The binder covered a mostly helical surface of FlhD, a regulator of bacterial flagellar gene transcription. This surface joined the N-terminal helix, where glutamates and serines lie among nonpolar residues, to a largely hydrophobic patch farther along the chain. The binder was a nanobody, and both chains are numbered sequentially, without an antibody numbering scheme. All structures and binding effects described here were computed, and only experiments could confirm them.

Target sequence: MSATSEMLAEINEVNLSYLLLAQRLLREDKAMGMFRMGISEELADVLANLTLAQTVKLAASNQMLCRFRFDDHALLSSLADKGRSSAVSHAHSAILMAGQPVESLR

Starting nanobody: EVQLVESGGGLVQAGGSLRLSCVASGITYNIGNMAWYRQPPGNERDWVATIMTRIILYADSVKGRFTVSRDNAKNTLYLQMNSLEPEDTATYYCWDFQRKIWGQGTLVTVSS

Folding the sequences together gives this model.
């Protein structure tokens, strides 16, 4: 199996793990699951109600189903730039990223 | 061209066991993520089990009775079916997630 094919198989398995965890969180506590996943109520209802067969089928996508939660590239670049940023700046960036609001997935 | 060929089906009495095989033939190597499905007579194809690198999942109707496994050296997927019930009567198919191909199927008939 080529390196590209191996990566696609890994994407499938990460997708399956993500969906199984999402479903478990949402079934235990919908509001908290939405908060932890960063997803809308509309999507949460869909994910919580997937059958296992549907979950496996959806996981077979060649694309990651989850999205990176943070979109402030300057902030992320600051965290990666060890030689130019103070430790205080990195701590502030980590605090900001931890406080990122949950947004609707539309 | 890669083909999947199932075998091991047959007639068995309720409570019996069968082991199905799915051999990947053609140009390949190691089988990747795979699944078993079954199509009961006159019905749609139903998911049975999935095997990935670390995750193995079973439909509730077969959990505890069926075991999926694979032998990478032989490019073969297996389904061990124990405690068979008449409801398990179906044509069983293997599915390759990456190549998106089905096998030809093997018929399992479970009599009362």
């Amino acid at each position: 199996m080529s390196a590209t094919s191996e990566m696609l198989a890994e994407i499938n398995e990460v997708n399956l793990s993500y969906l199984l965890l999402a479903q478990r969180l949402l079934r235990e506590d919908k509001a908290m699951g939405m908060f932890r996943m960063g997803i809308s109520e509309e999507l949460a209802d869909v994910l919580a109600n997937l059958t296992l067969a549907q979950t496996v089928k959806l996981a077979a996508s060649n694309q990651m189903l989850c999205r990176f939660r943070f979109d402030d590239h300057a902030l992320l670049s600051s965290l990666a730039d060890k030689g130019r940023s103070s430790a205080v700046s990195h701590a502030h960036s980590a605090i900001l990223m931890a406080g990122q609001p949950v947004e609707s997935l539309r | 061209e890669v083909q999947l060929v199932e075998s091991g089906g047959g007639l068995v009495q309720a409570g019996g066991s069968l082991r199905l095989s799915c051999v990947a033939s053609g140009i390949t190597y190691n089988i990747g993520n795979m699944a078993w499905y079954r199509q009961p007579p006159g019905n749609e194809r139903d998911w049975v089990a999935t095997i990935m690198t670390r995750i193995i999942l079973y439909a509730d109707s077969v959990k505890g009775r069926f075991t999926v496994s694979r032998d990478n050296a032989k490019n073969t997927l297996y389904l061990q079916m124990n405690s068979l019930e008449p409801e398990d009567t179906a044509t069983y198919y293997c599915w390759d997630f990456q190549r998106k191909i089905w096998g030809q199927g093997t018929l399992v008939t479970v009599s009362s």

In the starting model, the nanobody's CDR2 loop lay along the target's Glu13, Leu16, Ser17 and Leu20, while its framework residue Trp47 rested on the target's Leu52, Ala53 and Val56. CDR1 and CDR3 flanked these contacts. Each candidate was made by mutating the incumbent, the best design up to that point, and was compared with it. Mutated positions always belong to the binder.

Our model suggested that Gly32Tyr + Tyr58Leu enhanced recognition of the target. In CDR1, Gly32 had made no stable contact, whereas tyrosine packed against the target's Glu6 and Ala9, and the binder's Asn33 also settled against Ala9. Position 58 in CDR2 only grazed the target's Leu52 either way. Filling empty space with a ring was the likelier benefit, although the mutations were not separated. This candidate became the incumbent.

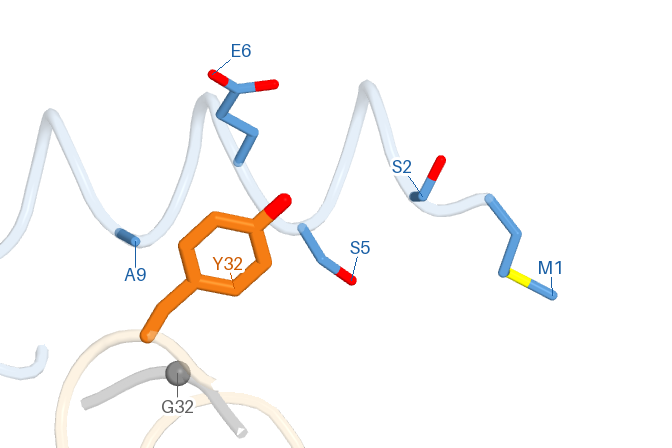
Gly32Tyr near the target's Glu6 and Ala9, with the old residue in gray, the new one in orange and target residues in blue. In every panel, a dashed line is a polar contact in that particular model; only those that persist from model to model count as bonds in the text.

Carrying Thr50Ile + Leu58Ala, the binder was predicted to attach less firmly. Isoleucine at CDR2 position 50 packed on the target's Val56 as threonine had, and position 58 remained marginal. The contacts did not explain the decline, and the incumbent stayed.

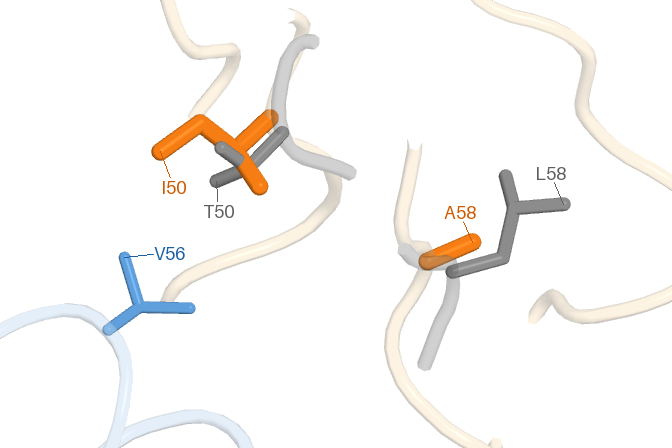
Thr50Ile + Leu58Ala, shown with the target's Val56.

The Asn30Arg + Phe97Tyr variant was set against the incumbent, and its computed binding was superior. Neither residue at CDR1 position 30 held a lasting contact. In CDR3, Phe97 had packed on the target's Val56 and Ala60, while tyrosine kept only Ala60. No new contact accounted for the gain, though arginine's positive charge may have suited the glutamate-bearing helix from a distance. Both mutations were carried forward.

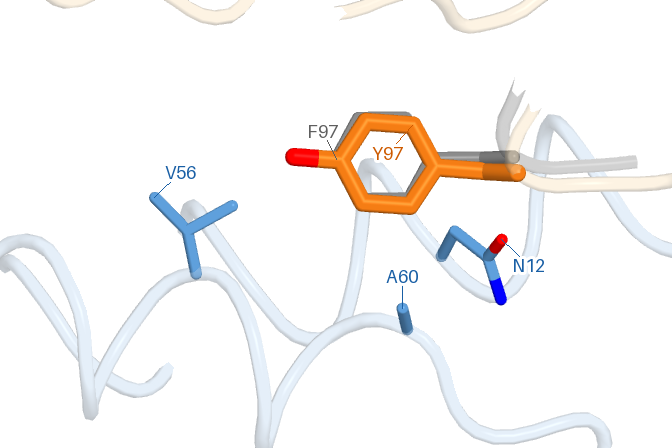
Phe97Tyr with the target's Asn12, Val56 and Ala60.

Modelling indicated that Thr53Asn + Arg54Trp hindered recognition. The backbones of CDR2 residues 53, 54 and 55 had each hydrogen-bonded to the target's Glu13. Asn53 retained a side-chain bond and packed against the glutamate, but all three backbone bonds vanished, Trp54 found no stable partner and the binder's Ile55 stopped packing on Glu13. The loop's hold on the carboxylate had apparently loosened, and the pair was dropped.

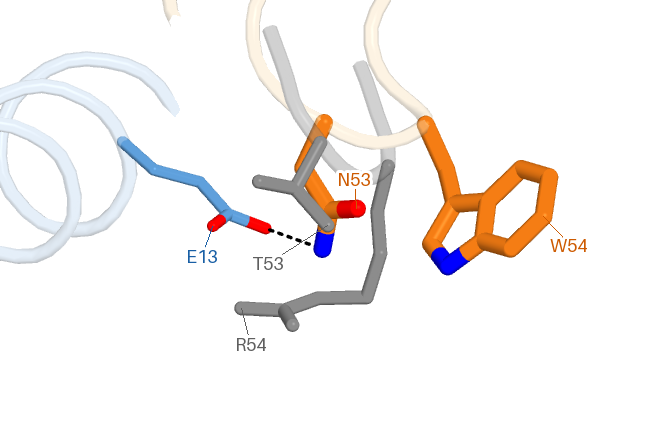
Thr53Asn + Arg54Trp beside the target's Glu13.

With Tyr32Phe + Thr50Val, the binder was expected to hold the target less firmly. In the incumbent, Tyr32 hydrogen-bonded to the target's Ser2 and packed on Ser5, Glu6 and Ala9. Phenylalanine, lacking the hydroxyl, lost both serines. Val50 made fuller contact with the target's Val56, but that was not enough to displace the incumbent.

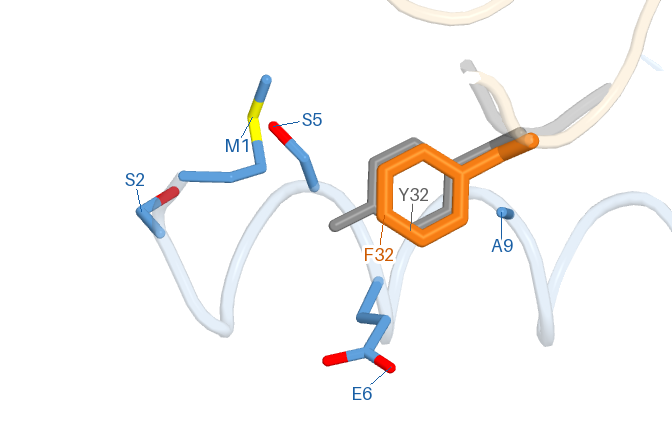
Tyr32Phe with the target's Ser2, Ser5, Glu6 and Ala9.

Against the incumbent, Ile55Arg + Leu58Ile gave inferior predicted binding. Arginine preserved isoleucine's contacts with the target's Glu13, Leu16 and Ser17, adding a salt bridge to Glu13, a hydrogen bond to Ser17 and packing on Leu20. The binder's Leu57 shifted from Leu20 to Val56, and position 58 stayed peripheral. The new polar bonds may not have repaid the cost of shedding water and immobilizing a flexible side chain. Neither mutation was kept.

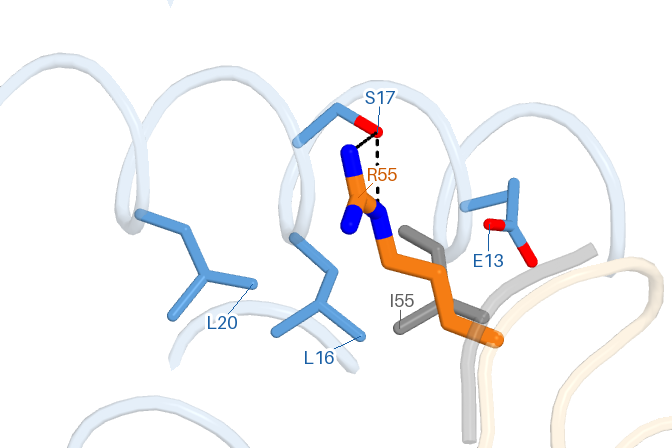
Ile55Arg with the target's Glu13, Leu16, Ser17 and Leu20.

The model suggested that Arg54Ile + Lys100Arg impaired recognition. Ile54 kept the backbone bond to the target's Glu13 and added packing there. In CDR3, Arg100 hydrogen-bonded to the backbone of the target's Ala60, which lysine had only brushed. These contacts did not explain the setback, but removing a positive charge near Glu13 might have contributed. The incumbent remained.

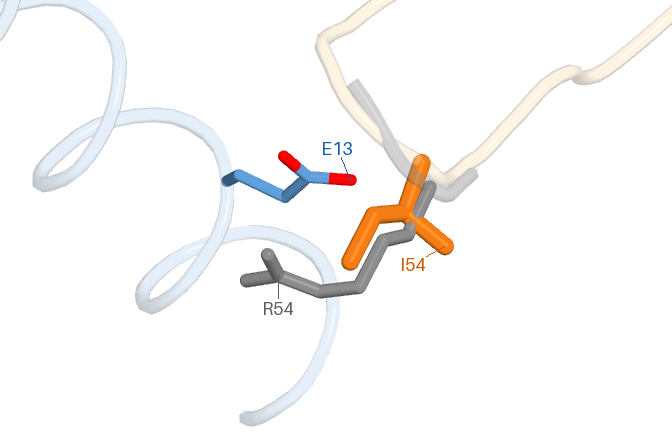
Arg54Ile next to the target's Glu13.

Bearing Ile55Arg + Lys100Gln, the nanobody was predicted to attach more weakly. Arg55 again formed a salt bridge with the target's Glu13 and bonded to Ser17, this time losing its backbone bond to Glu13. Gln100 gave up lysine's faint contact with the target's Ala60. The pair was discarded, and the recurrence of Arg55 cast suspicion on it without isolating its effect.

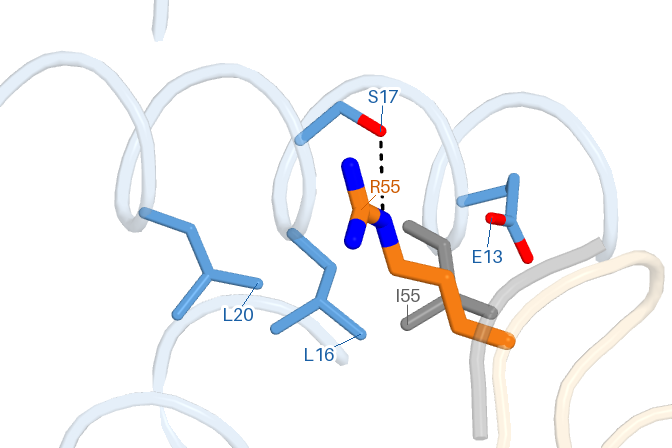
Ile55Arg among the target's Glu13, Leu16, Ser17 and Leu20.

The Arg54Tyr + Tyr97Pro variant fell below the incumbent in computed binding. Tyr54 kept the backbone bond to the target's Glu13 and packed against it, but the binder's Thr53 lost its side-chain bond there. Proline scarcely reached the target's Ala60, where the tyrosine ring had rested. A new salt bridge from the binder's Arg30 to Glu6 evidently did not compensate, and the incumbent stood.

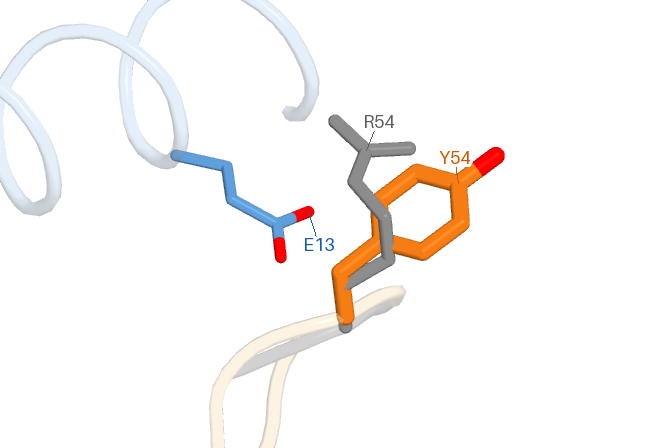
Arg54Tyr alongside the target's Glu13.

According to the model, Thr53Gly + Gln98Leu improved recognition. In CDR3, Gln98 had touched the target's Ala9 and hydrogen-bonded to Asn12, whereas leucine packed on Ser5, Leu8 and Ala9. Gly53 surrendered threonine's bonds to Glu13, and the binder's Ile55 lost its backbone bond there too. Meanwhile, the binder's Met52 left Glu13 and gained the target's Ala59 and Ala60. Nonpolar packing plausibly outweighed the lost hydrogen bonds, and this candidate became the incumbent.

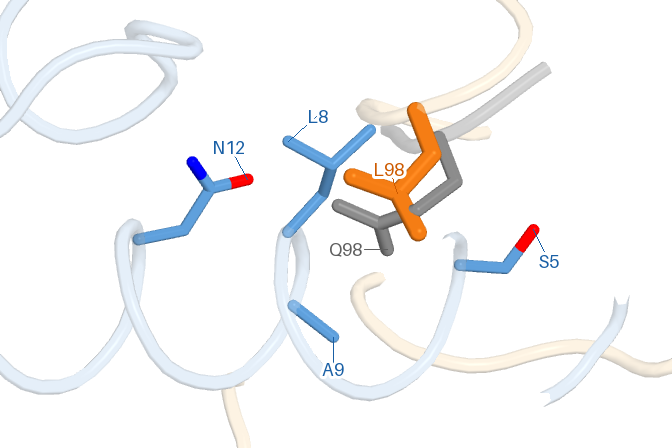
Gln98Leu with the target's Ser5, Leu8, Ala9 and Asn12.

Carrying Tyr32Gly + Met52Phe, the binder was expected to attach far less firmly. Glycine abandoned all of tyrosine's contacts and only skimmed the target's Met1. In CDR2, Phe52 retained methionine's partners and added Glu13 and Val56. Losing the tyrosine was the visible cost, though a rigid ring might also have fitted poorly at 52. Both mutations were rejected.

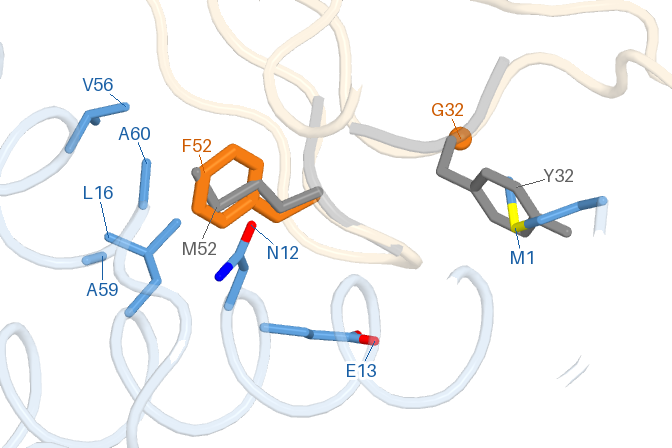
Met52Phe + Tyr32Gly with the target's Met1, Asn12, Leu16, Val56 and Ala60.

Compared with the incumbent, Tyr32Asp + Gly53Ile showed poorer predicted binding. Aspartate hardly reached the target's Ala9 and put negative charge near Glu6. Ile53 packed on Ala9 and Glu10, and CDR2 regained backbone bonds to Glu13 along with a salt bridge from Arg54. However, the binder's Met52 lost Ala59 and Ala60, and its Leu98 lost Ser5. This exchange of packing for polar bonds was not adopted.

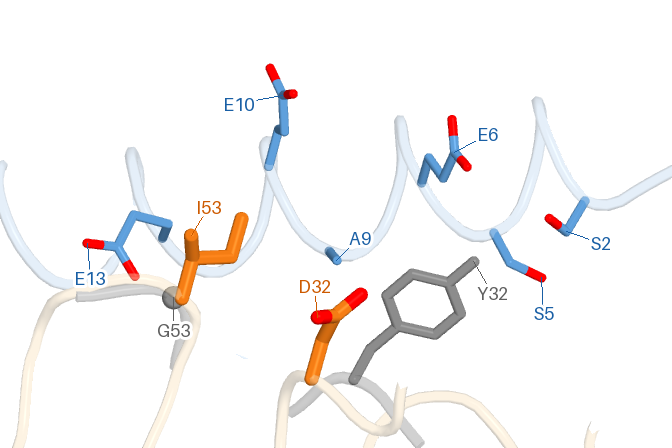
Tyr32Asp + Gly53Ile with the target's Glu6, Ala9, Glu10 and Glu13.

Our model suggested that Thr50Ser + Ile55Leu severely hindered recognition. Serine, one methyl group smaller than threonine, nearly lost the target's Val56. Leu55 touched Glu13, Leu16 and Ser17 just as isoleucine had. So large a drop was hard to explain from these contacts and hinted that exact shape mattered. The incumbent was retained.

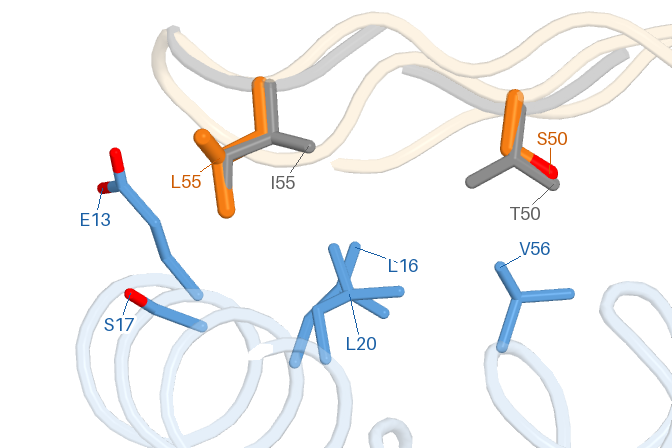
Ile55Leu + Thr50Ser with the target's Glu13, Leu16, Ser17 and Val56.

With Ile55Lys + Leu57Phe, attachment was predicted to be much weaker. Lysine replaced all of isoleucine's packing with a hydrogen bond to the target's Ser17, and the binder's Arg54 lost its backbone bond to Glu13. Phe57 kept the target's Leu16 and Leu20 and extended to Leu52 and Val56. That broader reach did not rescue the candidate, which was set aside.

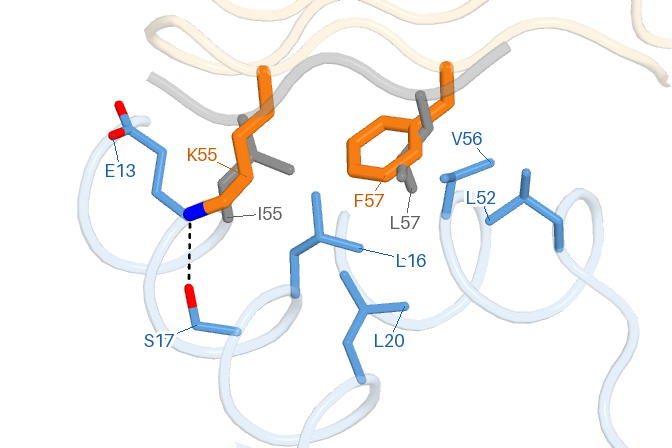
Leu57Phe + Ile55Lys with the target's Leu16, Ser17, Leu20, Leu52 and Val56.

When Gly53Ala + Ile55Val was set against the incumbent, its computed binding was far inferior. Both new residues formed backbone bonds to the target's Glu13, but the shorter valine no longer reached Ser17. The binder's Met52 again traded Ala59 and Ala60 for Glu13, suggesting that even a methyl group at 53 could alter how the loop sat. The incumbent stayed.

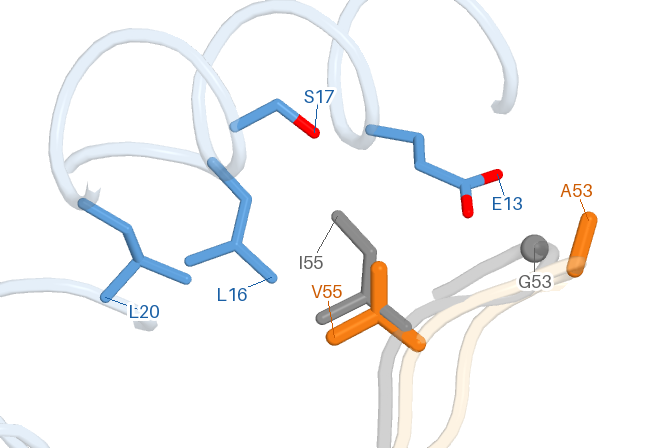
Ile55Val + Gly53Ala with the target's Glu13, Leu16 and Ser17.

The model indicated that Ile55Tyr + Leu98Pro weakened recognition. Tyrosine kept isoleucine's packing, bonded to the target's Ser17 and reached Leu20, which the binder's Leu57 gave up for Leu52. Proline held Ala9 but lost Ser5 and Leu8. The binder's Met52 also left Ala59 and Ala60, so glycine at 53 did not guarantee those contacts. The pair was not kept.

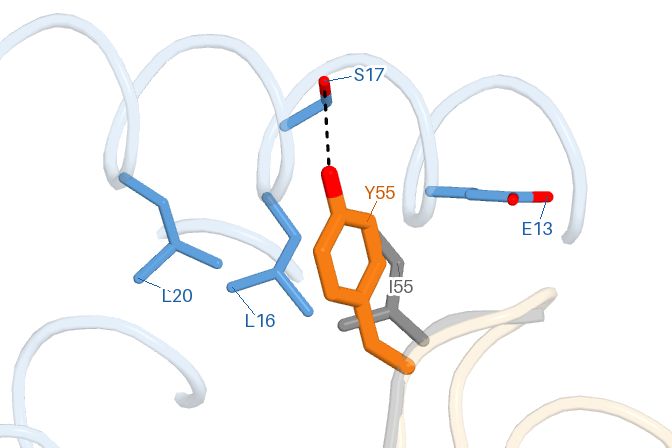
Ile55Tyr with the target's Glu13, Leu16, Ser17 and Leu20.

The best design overall carried Asn30Arg + Gly32Tyr + Thr53Gly + Tyr58Leu + Phe97Tyr + Gln98Leu. It was predicted to bind far better than the starting nanobody, with a confidently modelled interface.

Final nanobody: EVQLVESGGGLVQAGGSLRLSCVASGITYRIYNMAWYRQPPGNERDWVATIMGRIILLADSVKGRFTVSRDNAKNTLYLQMNSLEPEDTATYYCWDYLRKIWGQGTLVTVSS

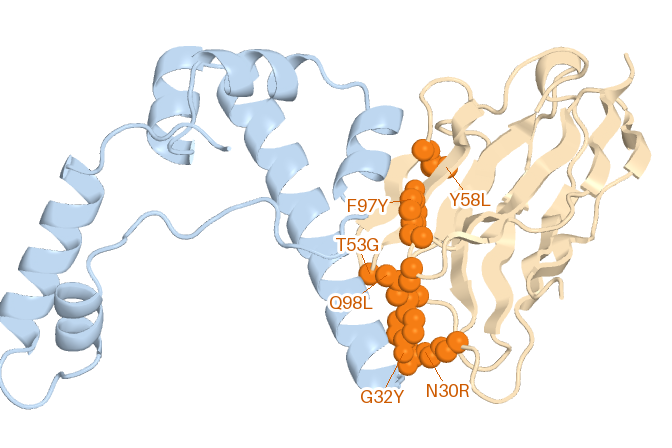
The final complex, with the target in pale blue, the binder in pale orange and side chains that differ from the start as orange spheres.

The predictions favored close, mainly nonpolar packing with a few well-placed hydrogen bonds. Along the target's first helix, they favored tyrosine at binder position 32, with its ring on Ser5, Glu6 and Ala9 and its hydroxyl toward Ser2, and leucine at 98 against Leu8. Isoleucine at 55 and leucine at 57 covered the target's Leu16, Ser17 and Leu20. Flexible Met52 bridged Asn12 and Leu16 to Ala59 and Ala60, with glycine preferred at 53, and Arg54 held Glu13 through its backbone. Thr50 on Val56 and Tyr97 on Ala60 covered the second patch. The binder's Trp47 on that patch and Asn33, bonded to Ala9 and Asn12, also carried the interface but were never varied.

The predictions disfavored every candidate that replaced Tyr32, Thr50, Arg54 or Ile55, even conservatively, and those with proline at 97 or 98. They gave no reason to pursue extra bonds to the target's Glu13 at the expense of packing. Because mutations always came in pairs, these preferences for individual positions remained inferences.